Shaping a Nanobody Against Glia Maturation Factor

The starting design is a 120-residue nanobody for which modelling finds no reliable position on its target, glia maturation factor. All structures and changes in binding described here are computed predictions, untested by experiment.

Target sequence: MNPLNISPDELKMELPERQPRFVVYSYKYVHDDGRVSYPLCFIFSSPVGCKPEQQMMYAGSKNRLVQTAELTKVFEIRTTDDLTEAWLQEKLAFFR

Starting nanobody: QVKLQQSGGGLVQPGGSLRLSCAASESTSGIIMAGWYRQAPGNQRELVATIFSNGKIEYADSVKGRFTISRDNAKNTVYLQMNNLEPGDTAVYYCNLLGPESRYILEPYWGQGTQVTVSS

This is the structural model for those sequences.
Amino acid sequence: MNPLNISPDELKMELPERQPRFVVYSYKYVHDDGRVSYPLCFIFSSPVGCKPEQQMMYAGSKNRLVQTAELTKVFEIRTTDDLTEAWLQEKLAFFR
Amino acid sequence: QVKLQQSGGGLVQPGGSLRLSCAASESTSGIIMAGWYRQAPGNQRELVATIFSNGKIEYADSVKGRFTISRDNAKNTVYLQMNNLEPGDTAVYYCNLLGPESRYILEPYWGQGTQVTVSS
């Protein structure tokens, strides 16, 4: 039996605190009416304290990737601590 | 872990040609985007060419018509064919692959760089 996904709080632990990373994560979202969906979330982690040149290169790559892959659920965090289940649920609630 | 080995640079006269290669050390089936960047002394690193997994290709305006990016998936290698080289193309060229670091995280992998010098 393979685990489906780690939680957002567990995912946060895989991110470096001082380096940018692109996260691609399918989150199991339970709607208010009980429907279940699996939105594909692209999270750009650009923590404070990253070298400016790394931030610039990652931002450019983010824009090209989002456009080419036609991603719609794209979010940014400026500290790895921001990546929590509550935060992600709030962001996804906007998309209904 | 994926390692990138670059080759093919060197010294060439204006109007000449070079072909750069960037070979991944292992299968990179999850690579989404690959490209070439260059950095001349005193300048910021700039994008030269990009090839996406869906086949889309983009070039910087300064190299359109002269450079061709290609990819051989069977060999896990990305190429940059550079024709009609000009002194302004002198730079260290870096290959870059964007692919999985883990199940959820994408990481750019960078080659160590290859010097290209265009001089009379």
């Amino acid at each position: 039996m393979n685990p489906l996904n780690i939680s957002p709080d567990e995912l946060k632990m895989e991110l470096p605190e001082r380096q940018p990373r692109f996260v691609v994560y399918s989150y199991k979202y339970v709607h208010d009416d009980g429907r279940v969906s699996y939105p594909l979330c692209f999270i750009f982690s650009s923590p404070v304290g990253c070298k400016p040149e790394q931030q610039m290169m990652y931002a450019g790559s983010k824009n090209r990737l989002v456009q080419t892959a036609e991603l719609t659920k794209v979010f940014e965090i400026r500290t790895t601590d921001d990546l929590t289940e509550a935060w992600l649920q709030e962001k996804l609630a906007f998309f209904r | 872990q994926v390692k990138l080995q670059q080759s093919g640079g060197g010294l060439v006269q204006p109007g000449g040609s070079l072909r750069l290669s960037c070979a991944a050390s292992e299968s990179t089936s999850g690579i989404i985007m690959a490209g070439w960047y260059r950095q001349a002394p005193g300048n910021q690193r700039e994008l030269v060419a990009t090839i996406f997994s869906n086949g889309k290709i983009e070039y910087a305006d300064s190299v359109k018509g002269r450079f061709t990016i290609s990819r051989d998936n069977a060999k896990n290698t990305v190429y940059l064919q550079m024709n009609n080289l000009e002194p302004g193309d002198t730079a260290v060229y870096y290959c870059n692959l964007l692919g999985p670091e883990s199940r959820y995280i994408l990481e750019p992998y960078w080659g160590q760089g290859t010097q290209v010098t265009v001089s009379s």

Residues are numbered sequentially along each chain, without an antibody numbering scheme. Every replacement is in the nanobody, and each variant is compared with its parent, the best design up to that point.

The first variant, L98W+I105D, alters the third binding loop, CDR3, and is predicted to destabilize the complex. It enlarges one hydrophobic side chain and makes another acidic, but neither parent nor variant settles into a dependable pose, so contacts cannot explain the result. The starting design remains the parent.

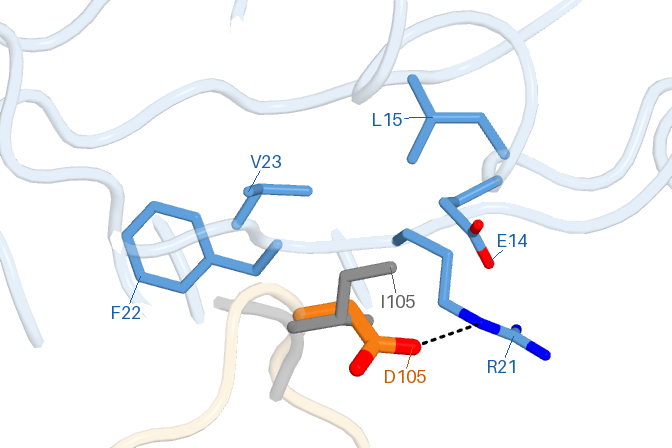
I105D near target E14, L15 and R21, with the old side chain in gray, the new one in orange and target residues in blue. Throughout, dashed lines are the polar contacts of just the one model drawn; the discussion ignores those that don't recur across predictions.

E107K reverses a charge in CDR3 and is predicted to stabilize the complex greatly. The nanobody now takes a defined position, with K107 lying against target R21. Both residues are positive, so charge attraction between them cannot explain the gain, although packing along lysine's long hydrocarbon stem may contribute. This variant becomes the parent.

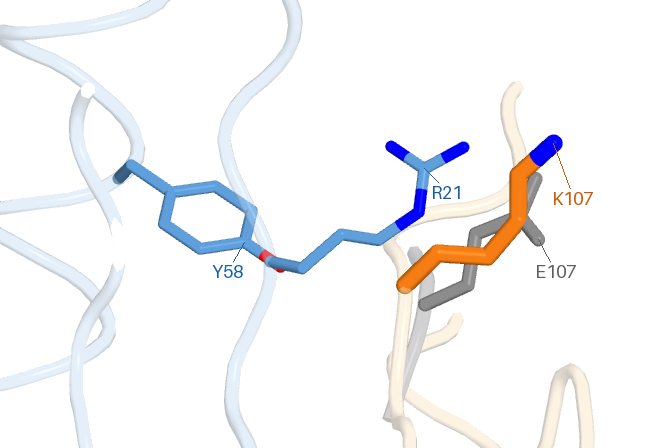
E107K beside target R21 and Y58.

Y104F+K107E, also in CDR3, is predicted to destabilize the complex severely. In the parent, Y104 hydrogen bonds to target N5, rests against N5, I6, L11 and Y25, and pairs its backbone with that of target V24. The variant has no reliable pose. Restoring E107 could account for this alone, so the cost of removing the tyrosine hydroxyl is unknown.

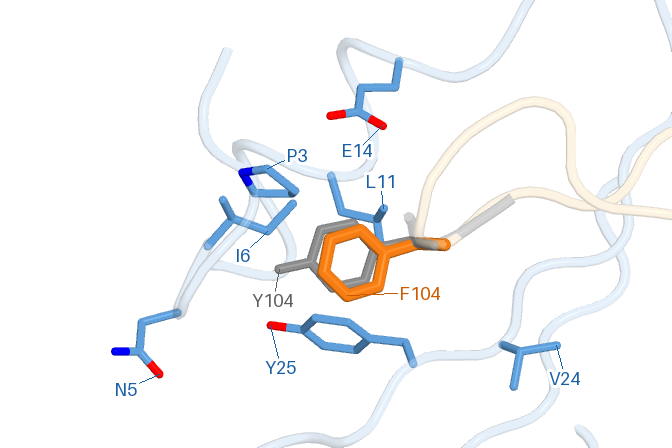
Y104F among target N5, I6, L11 and Y25.

For M33R, in CDR1, the prediction is a large destabilization. Methionine touches S61 and L65 on a target helix, whereas arginine keeps only the S61 contact. A charged group is probably a poor substitute for a flexible, nonpolar side chain beside leucine.

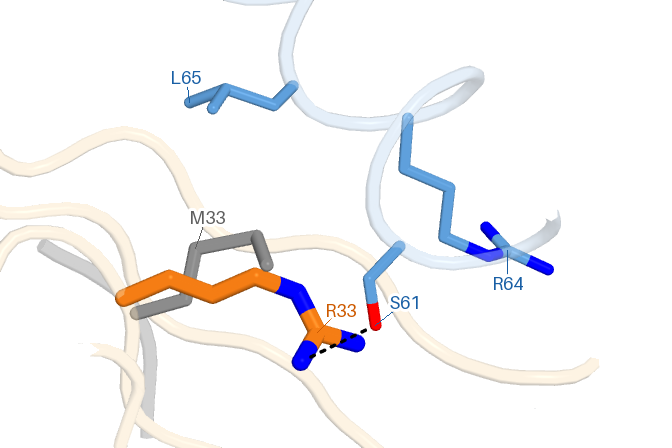
M33R facing target S61, R64 and L65.

K107R is predicted to leave stability essentially unchanged. Arginine lies against target R21 as lysine does, with the same closeness of like charges. Either long, basic side chain appears acceptable, and the parent keeps lysine.

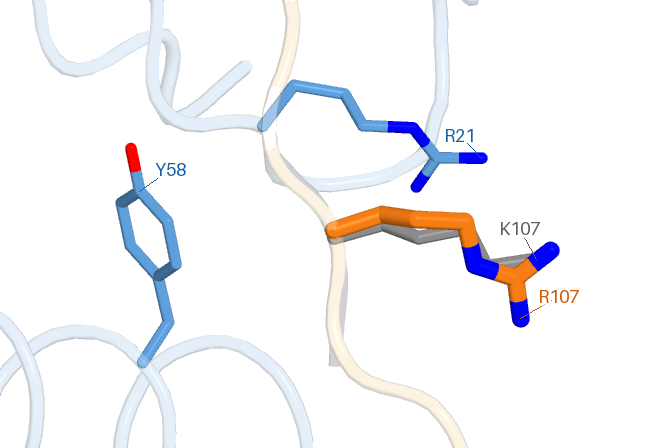
K107R beside target R21 and Y58.

Removing a side chain with Y104G is predicted to destabilize the complex greatly. The backbone hydrogen bond to target V24 survives, but the contacts with N5, I6, L11 and Y25 disappear. Nanobody I105 picks up target L11, apparently without making up the loss. Glycine may also make the loop too flexible.

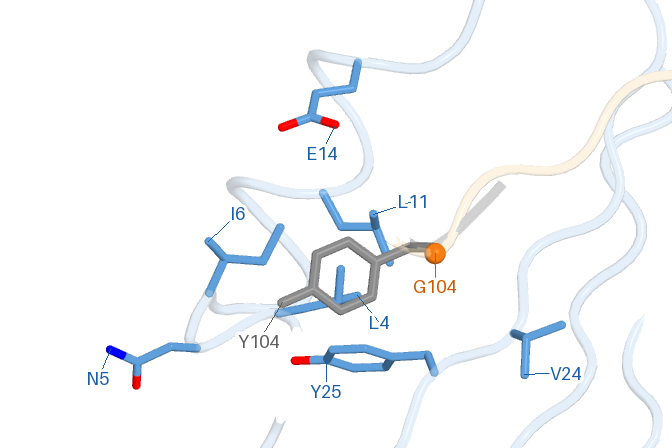
Y104G with target N5, I6, L11, V24 and Y25.

L98P, at the base of CDR3, is predicted to destabilize the complex. Both leucine and proline touch target F22, so the contacts offer no clear cause. Proline may distort the backbone leading into the loop.

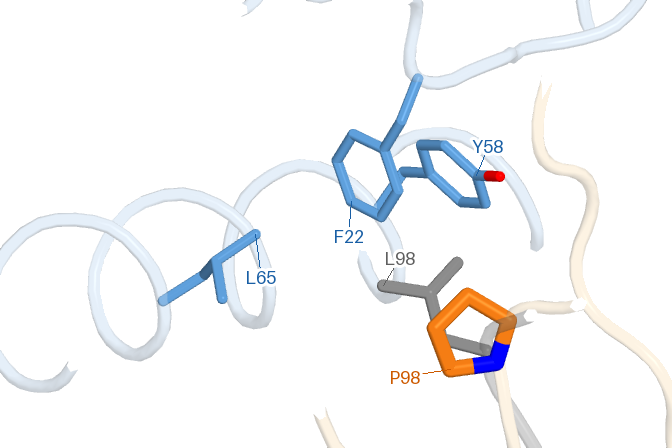
L98P near target F22, Y58 and L65.

The CDR3 pair L106R+P108E is predicted to stabilize the complex strongly. R106 preserves leucine's backbone hydrogen bond to target F22 and its packing against F22 and V24. E108 still touches target Y58, as proline did, and adds a backbone hydrogen bond to it and a hydrogen bond to target S61. Elsewhere, nanobody I32 meets target F42, nanobody K56 forms a salt bridge with target E70, and nanobody E58 reaches target T68, while nanobody R45 leaves target M57.

Proline has no backbone NH to donate, which makes its replacement a plausible source of the gain, though the two changes are not tested separately. Both pass into the new parent.

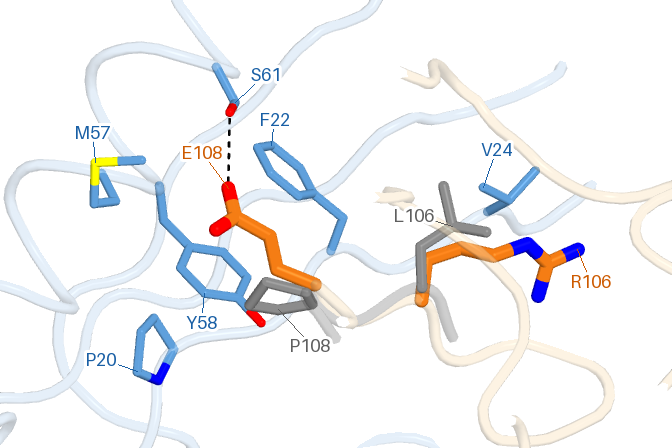
L106R+P108E with target F22, V24, Y58 and S61.

E58I+R106L, which changes CDR2 and restores leucine in CDR3, is predicted to stabilize the complex. Nanobody position 58 trades its hydrogen bond and packing with target T68 for packing against R64, whose hydrocarbon stem may suit isoleucine. Position 106 keeps the same partners. Nanobody I32, M33 and K56 lose their respective contacts with target F42, L65 and E70, so the gain may reflect better nonpolar fit, but neither replacement can be credited alone. This variant becomes the parent.

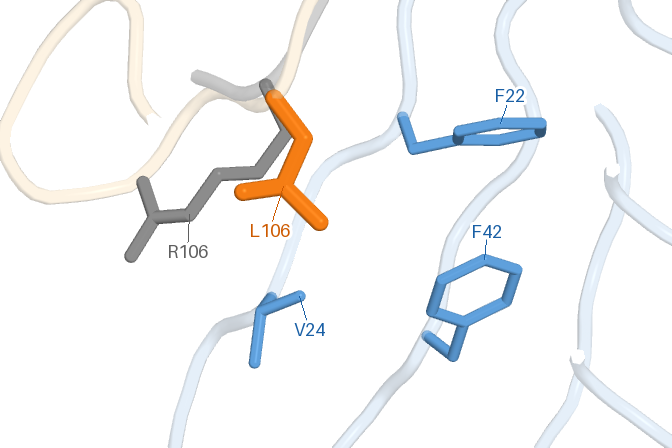
R106L against target F22, V24 and F42.

A large destabilization is predicted for K107E+E108P. The parent's contacts from these positions to target R21, Y58 and S61 give way to an uncertain pose. The variant amounts to the starting design with E58I, so that replacement alone appears unable to position the nanobody.

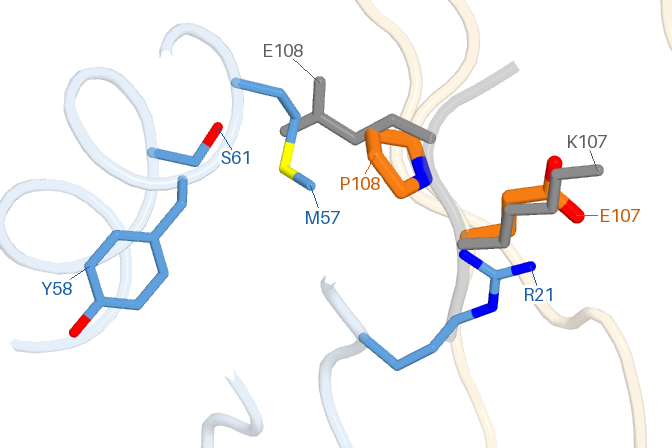
K107E+E108P near target R21, Y58 and S61.

Y104D is predicted to have little effect on stability, and the parent keeps tyrosine. Aspartate retains the backbone bond to target V24 but gives up N5, I6, L11 and Y25, while nanobody I105 gains target L11. Glycine gave the same pattern in an earlier parent and fared much worse, a difference the contacts do not explain. Backbone behavior may matter more than the ring, or this parent may better tolerate its loss.

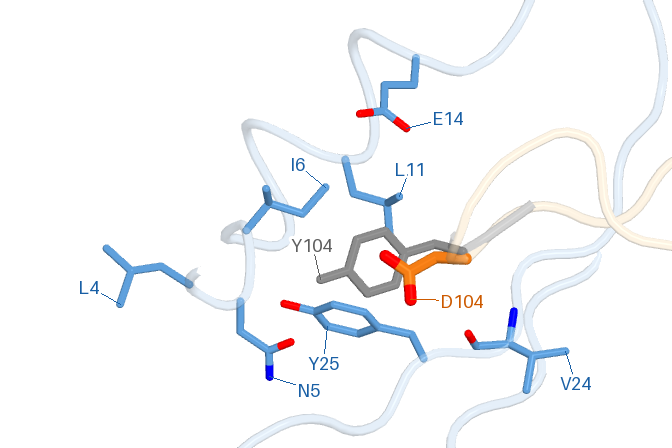
Y104D among target N5, I6, L11, V24 and Y25.

L106F+K107F is predicted to destabilize the complex markedly. F106 keeps the contacts with target F22 and V24, and F107 touches target R21 without charge repulsion. However, nanobody E108 loses its backbone hydrogen bond to target Y58. The two rings may displace this stretch of CDR3, although their separate effects are unknown.

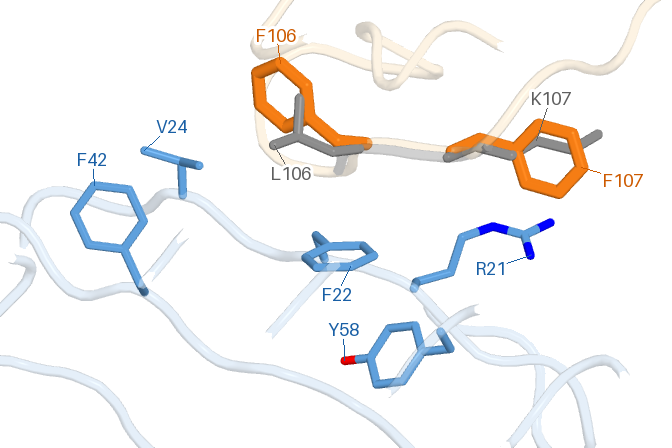
L106F+K107F with target R21, F22, V24 and Y58.

With I32Y, in CDR1, predicted stability stays about the same. Tyrosine rests against target L65 just as isoleucine does, suggesting room for a larger residue but no benefit from it. The parent is retained.

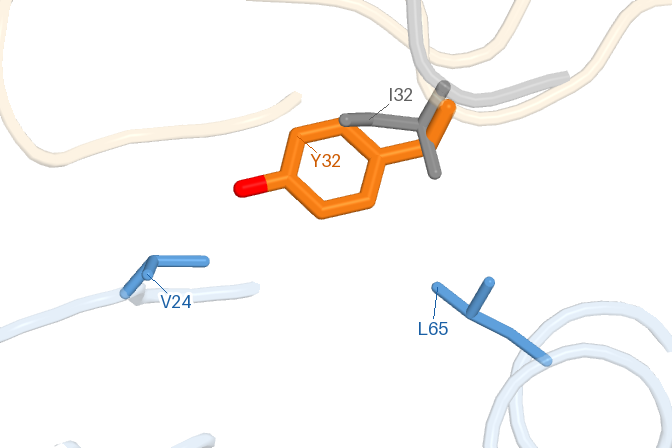
I32Y near target V24 and L65.

I105V is predicted to be roughly neutral. Isoleucine touches target E14, L15 and R21, and the shorter valine keeps L15 and R21. A branched, nonpolar side chain seems sufficient even without the E14 contact, but the replacement is not carried forward.

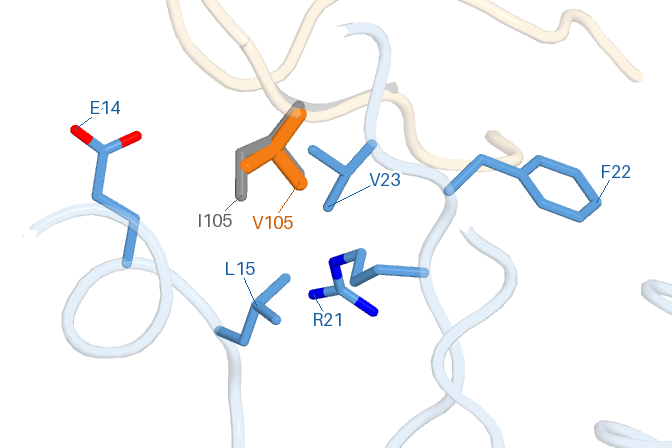
I105V beside target E14, L15 and R21.

Y104P+I105N is predicted to destabilize the complex greatly. P104 keeps the backbone bond to target V24 and touches L11 and V23, but loses N5, I6 and Y25. N105 exchanges isoleucine's packing for a hydrogen bond to the backbone of target E14, and nanobody E101 gains packing against target R21. Lost nonpolar contact, a constrained backbone or both could be responsible.

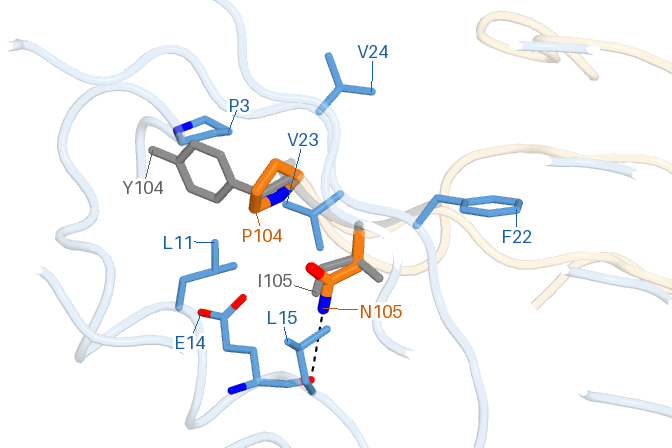
Y104P+I105N with target L11, E14, L15, V23 and V24.

For I32Y+E108F, little change in stability is predicted. Y32 leaves target L65 and only grazes V24. F108 lies against target Y58 and S61, losing the hydrogen bond to S61 but preserving the backbone bond to Y58. Nanobody Y104 adds packing with target N5, while nanobody T50 loses its hydrogen bond to target R64. The result suggests that the backbone at 108 matters more than the acidic group. The parent stays as it is.

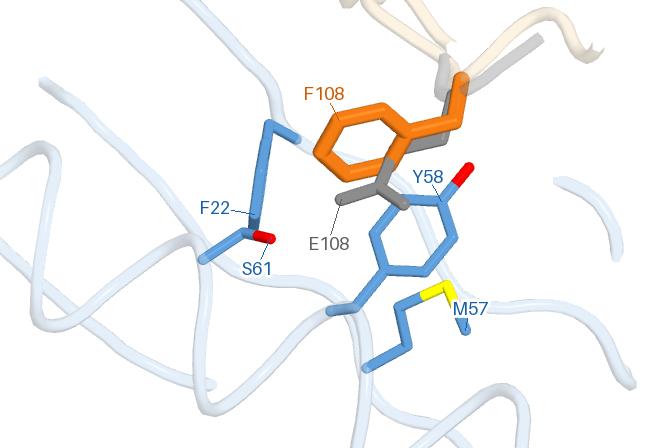
E108F near target M57, Y58 and S61.

I105F+L106F is predicted to destabilize the complex severely. F105 keeps target E14 and L15 and reaches L11 and V23, but leaves R21. F106 holds its backbone bond to target F22 yet packs only against V24. Nanobody E101 gains packing with target R21, while E108 loses both its packing and its backbone bond with target Y58. That bond is lost in both variants containing F106, hinting that bulk here shifts the loop.

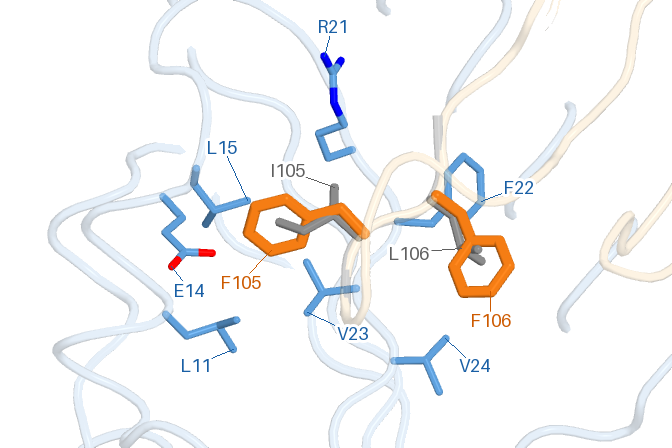
I105F+L106F among target L11, L15, R21, F22 and V24.

I58S+E101W, spanning CDR2 and CDR3, is predicted to leave stability about level. S58 gives up target R64 and finds no consistent partner, and W101 replaces a salt bridge to target R21 with packing. Nanobody K107 no longer has its charge close to R21, and nanobody I105 gains target L11. These gains and losses may cancel, and the variant is not adopted.

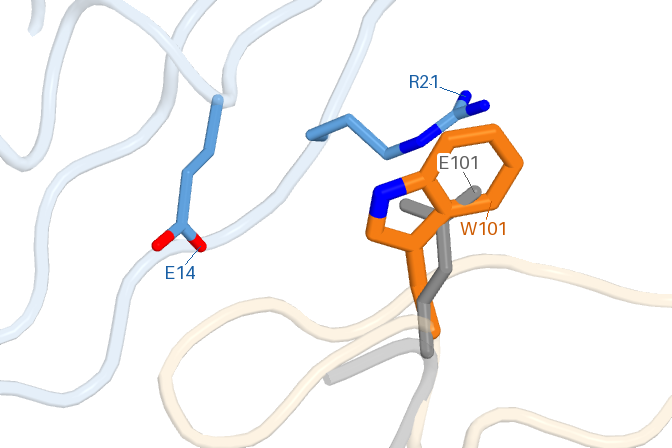
E101W beside target E14 and R21.

The best design overall carries E58I+E107K+P108E. It has a confidently modelled interface and is predicted to form a far more stable complex than the starting design.

Final nanobody: QVKLQQSGGGLVQPGGSLRLSCAASESTSGIIMAGWYRQAPGNQRELVATIFSNGKIIYADSVKGRFTISRDNAKNTVYLQMNNLEPGDTAVYYCNLLGPESRYILKEYWGQGTQVTVSS

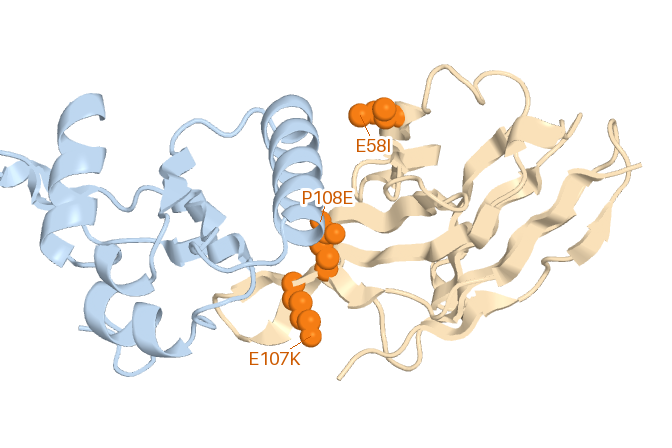
The whole final complex, with the target in pale blue, the nanobody in pale orange and the side chains of E58I+E107K+P108E as orange spheres.

Against this target, the predictions favor a CDR3 anchored through its backbone, with positions 104, 106 and 108 hydrogen bonding to target V24, F22 and Y58, respectively. Position 107 does best with lysine or arginine, despite lying beside target R21. Position 108 accepts glutamate or, in the pairing tried, phenylalanine. Isoleucine or valine suits 105, leucine suits 106 although arginine also fits, and either tyrosine or aspartate serves at 104.

A second patch covers the helical target residues M57, S61, R64, L65 and T68. Here the predictions favor methionine over arginine at nanobody position 33, with Y37, R45, L47, T50, F52, K56 and W110 supplying further contacts, while positions 32 and 58 appear more tolerant. They argue against glutamate at 107, glycine at 104 and proline at 98. On the less direct evidence of paired replacements, they also discourage proline at 104 or 108, polar residues at 105 and phenylalanine at 106.